The target is a DUF6455 domain-containing protein from Donghicola, possibly just one domain of it: MSVSERYDHHAKLVANMADTLGVDLLERMQRGELDGEDLRQMVHKCTGCTSPCDCANWLDANAQGSEVAPSYCRNADTFEQMKG

The starting binder is a nanobody: QVQLVESGGGSVQAGGSLRLSCAASGNTDSIQAVGWFRQAPGKEREGVAALIIEFHLKYYADSVKGRFTVSLDNAKNTVYLQMNSLKPEDTALYYCAASKGMLFTGIDDPNNYDYWGQGTQVTVSA

Folding the sequences together gives this model.
């Protein structure tokens, strides 16, 4: 695996956040609404987050789903736009 | 060259659980996607679950959604398939496959996968 450990951690957080918010990233890729560069930018934004432990805890607490991302999520606006 | 070795198959009663493992070795840095496929006697090989490694994006066939979970341990070069609430119709030979392509499209198409394991049998009795 050629990705850094930090990048991989945040890629997991982005994917889990999308799942929790009901956003199907893979489907959007398949429809041409999102590309690999967009996803890499989302992961990059997440690596700048100062609250990764809070994010992980929030995802555990909201495993059933949520309508909105936590306020500190650097991708919150991006996810909100994807939800419609 | 990449080698894939499946394990964790076996026999279980309906409603039970099994966890399959797919250990990858060789040039694993070239792998961009990993998929689980299954083939029952007299049927076509079908995609069950898959994962795009860089982004941890997951695919599930409708027939297993909510019951099966795919995951990746990058440190161990191992992909897992947790199978819960198993049904007799889940009985099949399960294969791990890996692709050098990212597979944003066609992730459930066996023709898009470059490397294949030998398979592990899963049998679910009524």

The site is mostly helical. It offers polar and charged side chains at target Tyr7, Asp8, Lys12, Gln30 and Arg40, and hydrophobic ones at Leu25, Leu26, Met29 and Leu39, while Met1 and Ser2 sit in the N-terminal loop. Residues are numbered sequentially along each chain, without an antibody scheme.

All structures and outcomes here are computed, and none has been measured. Each mutant is compared with its parent, the best design so far.

What happens when the starting nanobody takes D29N in CDR1, plus F104V and I107L in CDR3?

Prediction: The mutant ranks higher and becomes the parent. Binder Asp29 hydrogen-bonds to the backbone of target Met1, whereas Asn29 bonds to the backbone of Ser2 and rests against that residue. The smaller Val104 trades target Gly36 for Gln30, keeping its Met29 contact and its backbone hydrogen bond to Gln30. Leu107 settles against target Leu26, which isoleucine only grazes. A closer CDR3 fit may help, but the mutations share the credit.

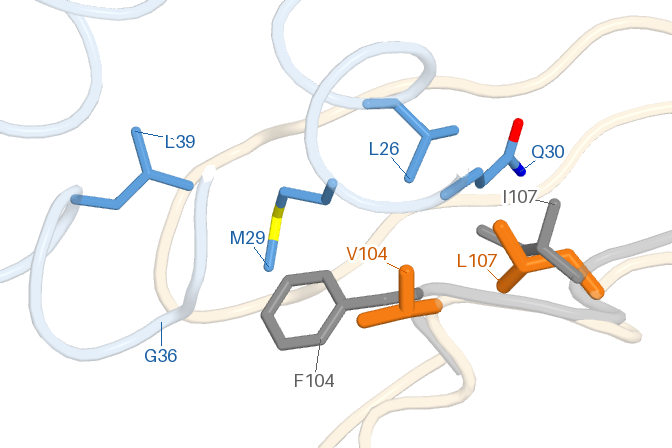
F104V and I107L near target Leu26, Met29 and Gln30, with old side chains gray, new ones orange and target residues blue. In every panel, a dashed line is a polar contact in that particular model; the text follows the consensus of the predictions, so the two can differ.

How does this parent respond to H56F in CDR2, with V104L and L107I?

Prediction: It ranks far lower. Phe56 lies against target Asp8, Ala11 and Lys12 but cannot make histidine's hydrogen bond to Asp8. Leu104 stops packing against target Gln30, and Ile107 hardly reaches Leu26. New backbone hydrogen bonds from binder Leu103 and Gly106 to target Gln30 do not rescue it.

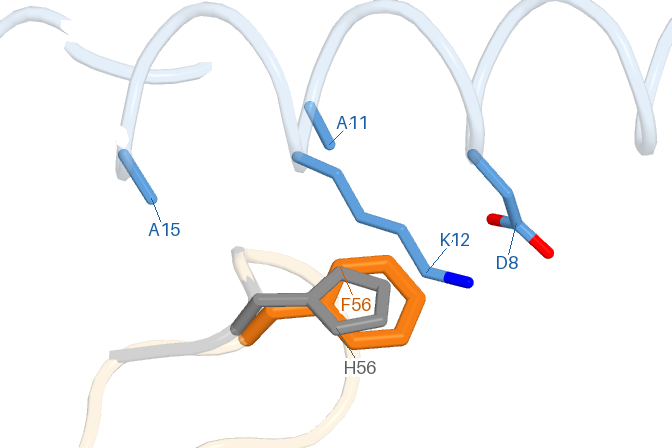
H56F beside target Asp8, Ala11 and Lys12.

What about two conservative CDR2 mutations, E54D and F55L?

Prediction: The ranking falls steeply, and the mutant cannot be placed reliably on the target. In the parent, Glu54 forms a salt bridge with target Arg40 and a hydrogen bond with Tyr7, while Phe55 covers target Gly36, Leu39 and Arg40. Aspartate keeps the charge but may lack the reach, and leucine offers less surface.

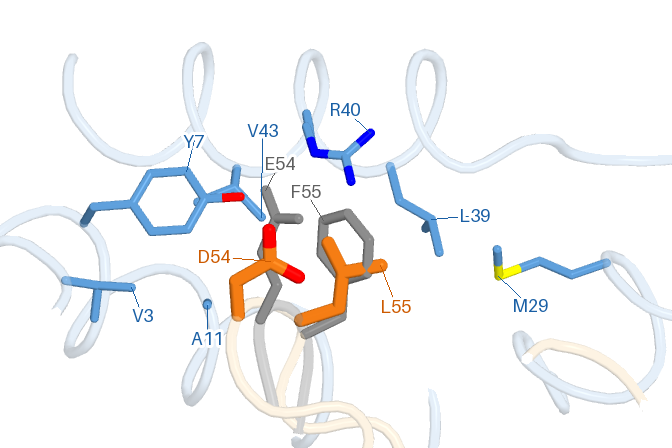
E54D and F55L with target Tyr7, Leu39 and Arg40.

Where do T28M in CDR1 and V104N leave the design?

Prediction: It ranks lower. Methionine lacks the hydroxyl of binder Thr28, and the hydrogen bond to the backbone of target Met1 disappears. Binder Asn29, Ile53 and Leu72 also lose their packing against the target's N-terminus. Polar Asn104 keeps target Met29 but lets go of Gln30, so either mutation could be responsible.

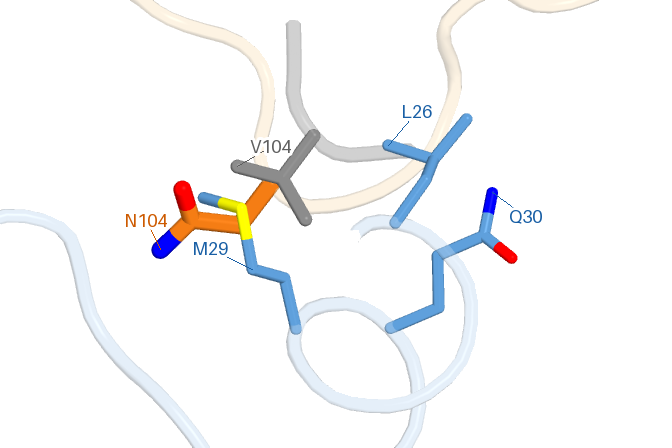
V104N near target Leu26, Met29 and Gln30.

What if H56F and V104L are made with Leu107 left in place?

Prediction: This mutant also ranks far lower, so the earlier drop does not require L107I. Once more the binder loses the hydrogen bond from position 56 to target Asp8 and the packing of position 104 against Gln30. A nonpolar ring beside a carboxylate is a plausible cost, though it cannot be separated from V104L.

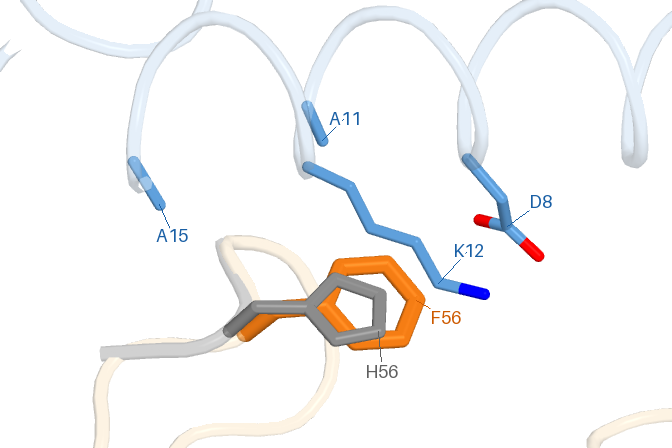
H56F among target Asp8, Ala11, Lys12 and Ala15.

How does T28I fare alongside I53L and K58F in CDR2?

Prediction: The combination ranks lower. Isoleucine is branched like threonine but has no hydroxyl, and the hydrogen bond to target Met1 is lost. Leu53 also leaves Met1, while Phe58 only skims target Leu26, as lysine does. A looser hold on the target's N-terminus seems the likeliest explanation.

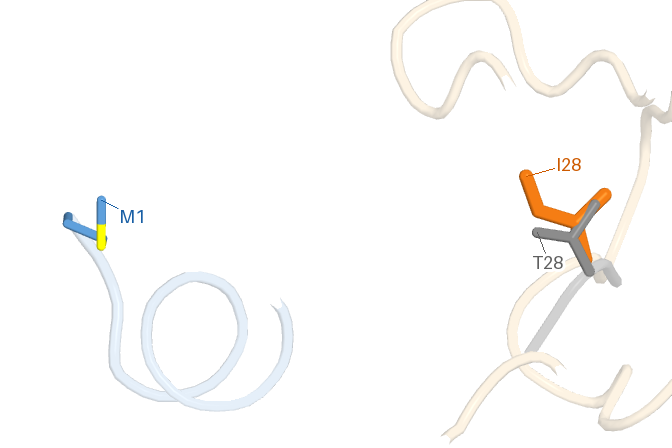
T28I beside target Met1.

What comes of pairing L57D in CDR2 with V104S?

Prediction: The pair ranks far below the parent, with no dependable model of the complex. The parent's Leu57 lies on target Leu25 and Leu26, and its Val104 on target Met29 and Gln30. A charge and a small polar group probably suit this largely greasy surface poorly.

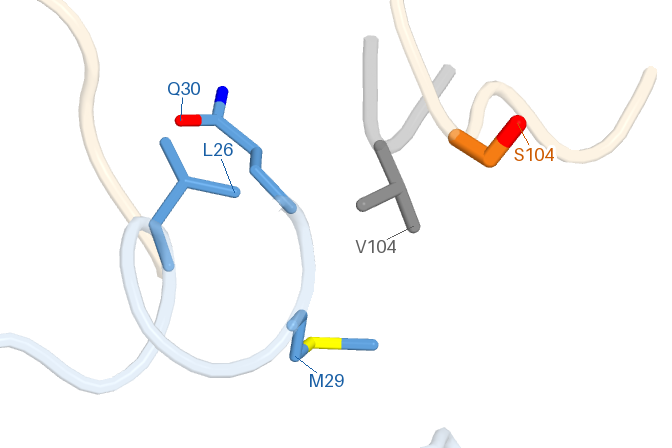
V104S laid onto the parent's pose, near target Leu26, Met29 and Gln30.

And T28W, E54M and V104Q together?

Prediction: They rank far lower. Uncharged Met54 gives up the salt bridge to target Arg40 and the hydrogen bond to Tyr7, suggesting that length alone cannot stand in for glutamate. Binder Trp28 finds no lasting contact and Gln104 loses target Gln30, so the damage may be spread across all three loops.

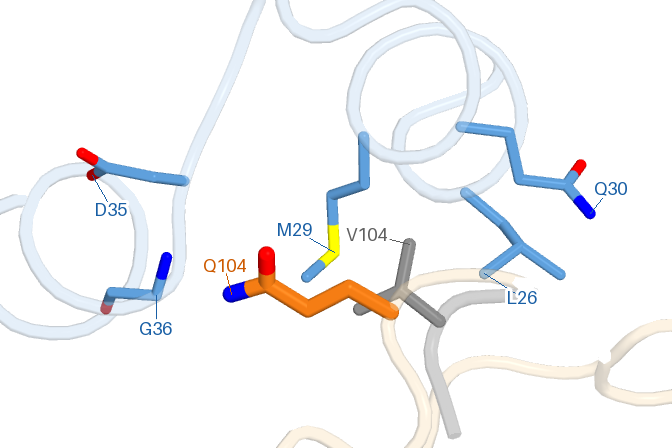
V104Q with target Leu26, Met29, Gln30 and Gly36.

What is the effect of F55P and Y59P in CDR2, plus L107F?

Prediction: The result is a much lower rank and an uncertain pose. Proline removes the ring that binder Phe55 lays across target Gly36, Leu39 and Arg40, and two prolines may distort the CDR2 backbone. Whether Phe107 could fit against target Leu26 remains unknown.

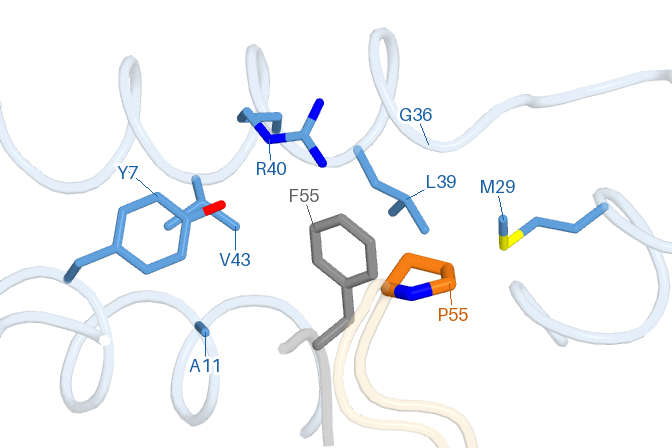
F55P laid onto the parent's pose, by target Gly36, Leu39 and Arg40.

How do E54I, F55I and V104Y compare with the parent?

Prediction: They rank far lower, and no trustworthy pose emerges. Ile54 cannot reproduce glutamate's polar bonds to target Tyr7 and Arg40, and Ile55 replaces a flat ring with a short, branched chain. Both are plausible costs, while the part played by bulky Tyr104 is unclear.

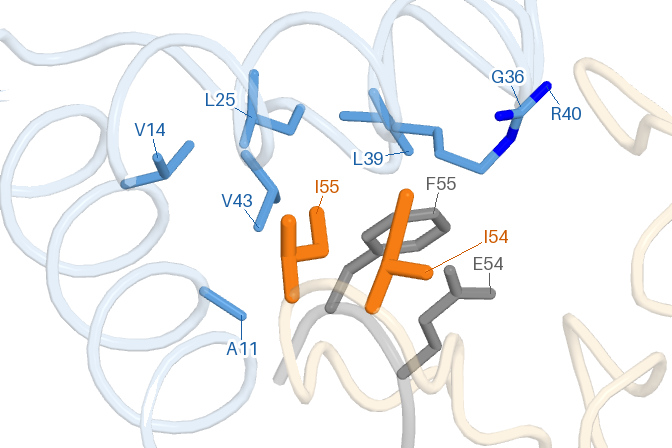
E54I and F55I near target Leu39, Arg40 and Val43.

What do two methionines, I53M and L107M, do?

Prediction: This mutant ranks higher, and both mutations pass into the new parent. Met53 contacts target Met1 and Met107 contacts target Leu26, just as their predecessors do, while binder Leu72 loses Met1. Flexible, unbranched chains may fit these hydrophobic partners more comfortably, but the contacts alone do not explain the gain.

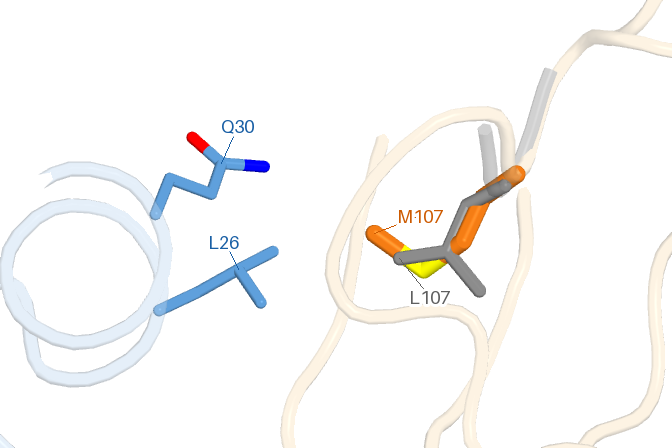
L107M beside target Leu26 and Gln30.

What follows from I52Y, E54Y and H56V, all in CDR2?

Prediction: The design ranks far lower, with its position on the target unresolved. It removes both the glutamate that pairs with target Arg40 and the histidine that bonds to Asp8, which probably accounts for much of the fall. Tyr52 also adds bulk where isoleucine only brushes target Leu26.

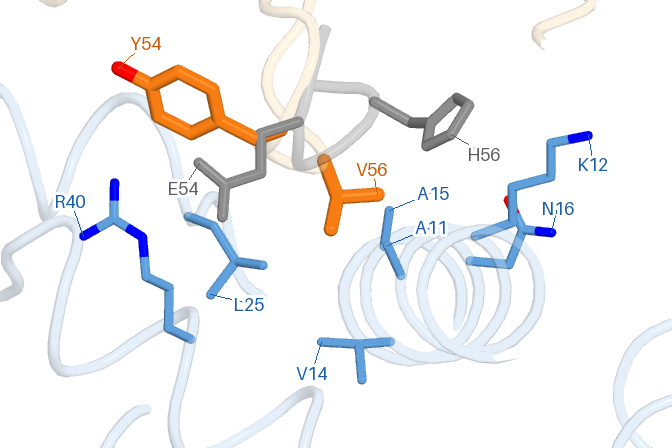
E54Y and H56V laid onto the parent's pose, with target Ala11, Lys12 and Arg40.

Where does H56Y land when combined with T105V in CDR3?

Prediction: It ranks lower. Tyr56 keeps a hydrogen bond to target Asp8, and Val105 meets Gln30 as threonine does. Elsewhere, though, binder Met53, Glu54 and Asn74 lose packing against target Met1, Tyr7 and Asp8, respectively. The larger ring may nudge its neighbours aside, although T105V could contribute.

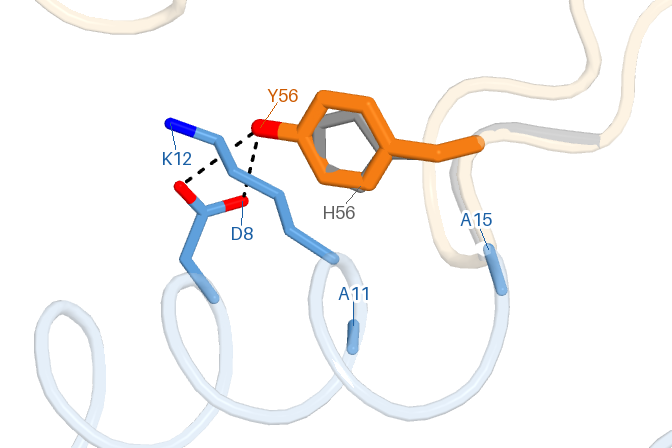
H56Y next to target Asp8, Ala11 and Lys12.

How does F55L behave with K58G as its partner?

Prediction: The mutant ranks below the parent. Leu55 holds on to target Leu39 but loses Gly36 and Arg40, suggesting that the breadth of the aromatic ring matters. Position 58 stays at the fringe of target Leu26, though glycine might make the loop floppier.

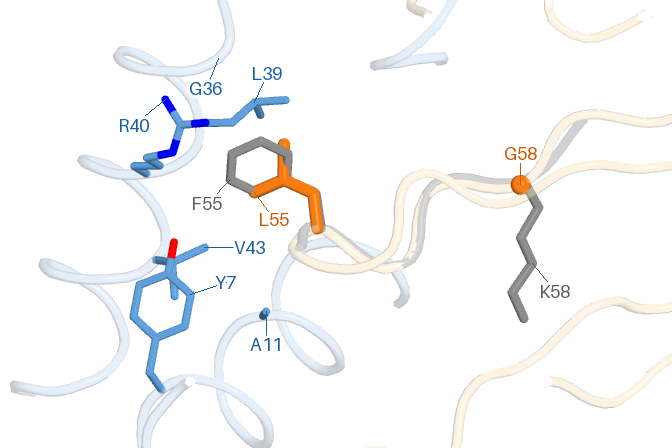
F55L and K58G, with target Gly36, Leu39 and Arg40.

What about Y59H with V104I?

Prediction: The rank is about the same, and the parent stays. Ile104 preserves valine's contacts with target Met29 and Gln30 and adds Leu26, while His59, like tyrosine, scarcely meets the target. Isoleucine shares valine's branching next to the backbone, which may be why it is tolerated.

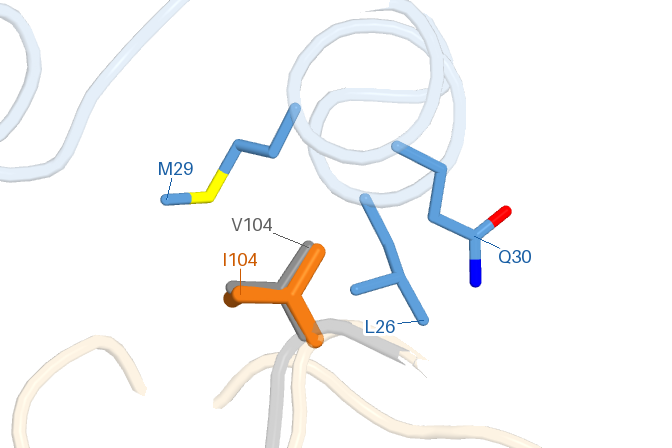
V104I with target Leu26, Met29 and Gln30.

How do N29S and M107I affect the design?

Prediction: Together they rank lower. The shorter binder Ser29 loses asparagine's hydrogen bond and packing with target Ser2, and Ile107 no longer holds target Leu26. Binder Met53 and Thr105 lose their packing too. Both replacements may simply have too little reach.

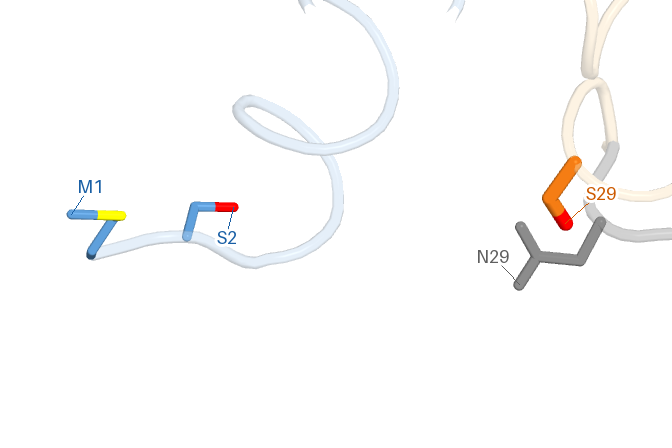
N29S beside target Met1 and Ser2.

The best design carries D29N, I53M, F104V and I107M, the last by way of leucine. It ranks far higher than the start, and its interface is predicted with confidence.

Its sequence is: QVQLVESGGGSVQAGGSLRLSCAASGNTNSIQAVGWFRQAPGKEREGVAALIMEFHLKYYADSVKGRFTVSLDNAKNTVYLQMNSLKPEDTALYYCAASKGMLVTGMDDPNNYDYWGQGTQVTVSA

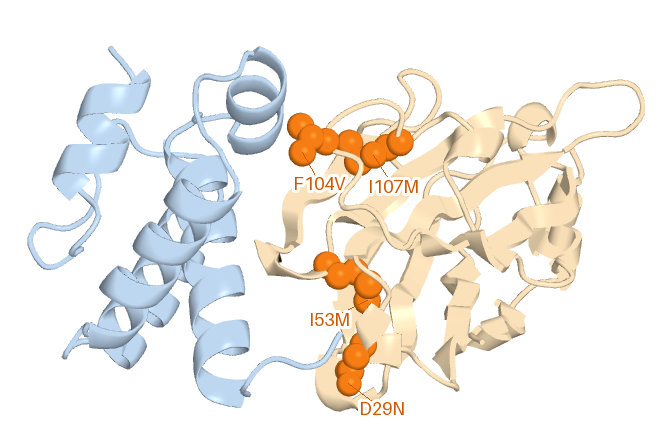
The final complex, with the target pale blue, the binder pale orange and side chains that differ from the start as orange spheres.

So what does this target want from a binder? In CDR2, the predictions favor glutamate at 54 for target Tyr7 and Arg40, a broad phenylalanine ring at 55 over Gly36, Leu39 and Arg40, a compact hydrogen-bonding histidine at 56 for Asp8, and leucine at 57 against Leu25. Framework Asn74 also bonds to target Asp8.

Around that core, they favor valine or isoleucine at 104 against target Met29 and Gln30, Thr105 beside it, and methionines at 53 and 107 for target Met1 and Leu26. Binder Thr28 and Asn29 supply polar groups suited to the target's N-terminal backbone.

Because every mutant combines mutations, these preferences are inferences. The predictions argue against shortening or neutralizing binder Glu54, removing the ring at 55, replacing His56, putting polar residues at 57 or 104, using isoleucine at 107, or adding prolines to CDR2.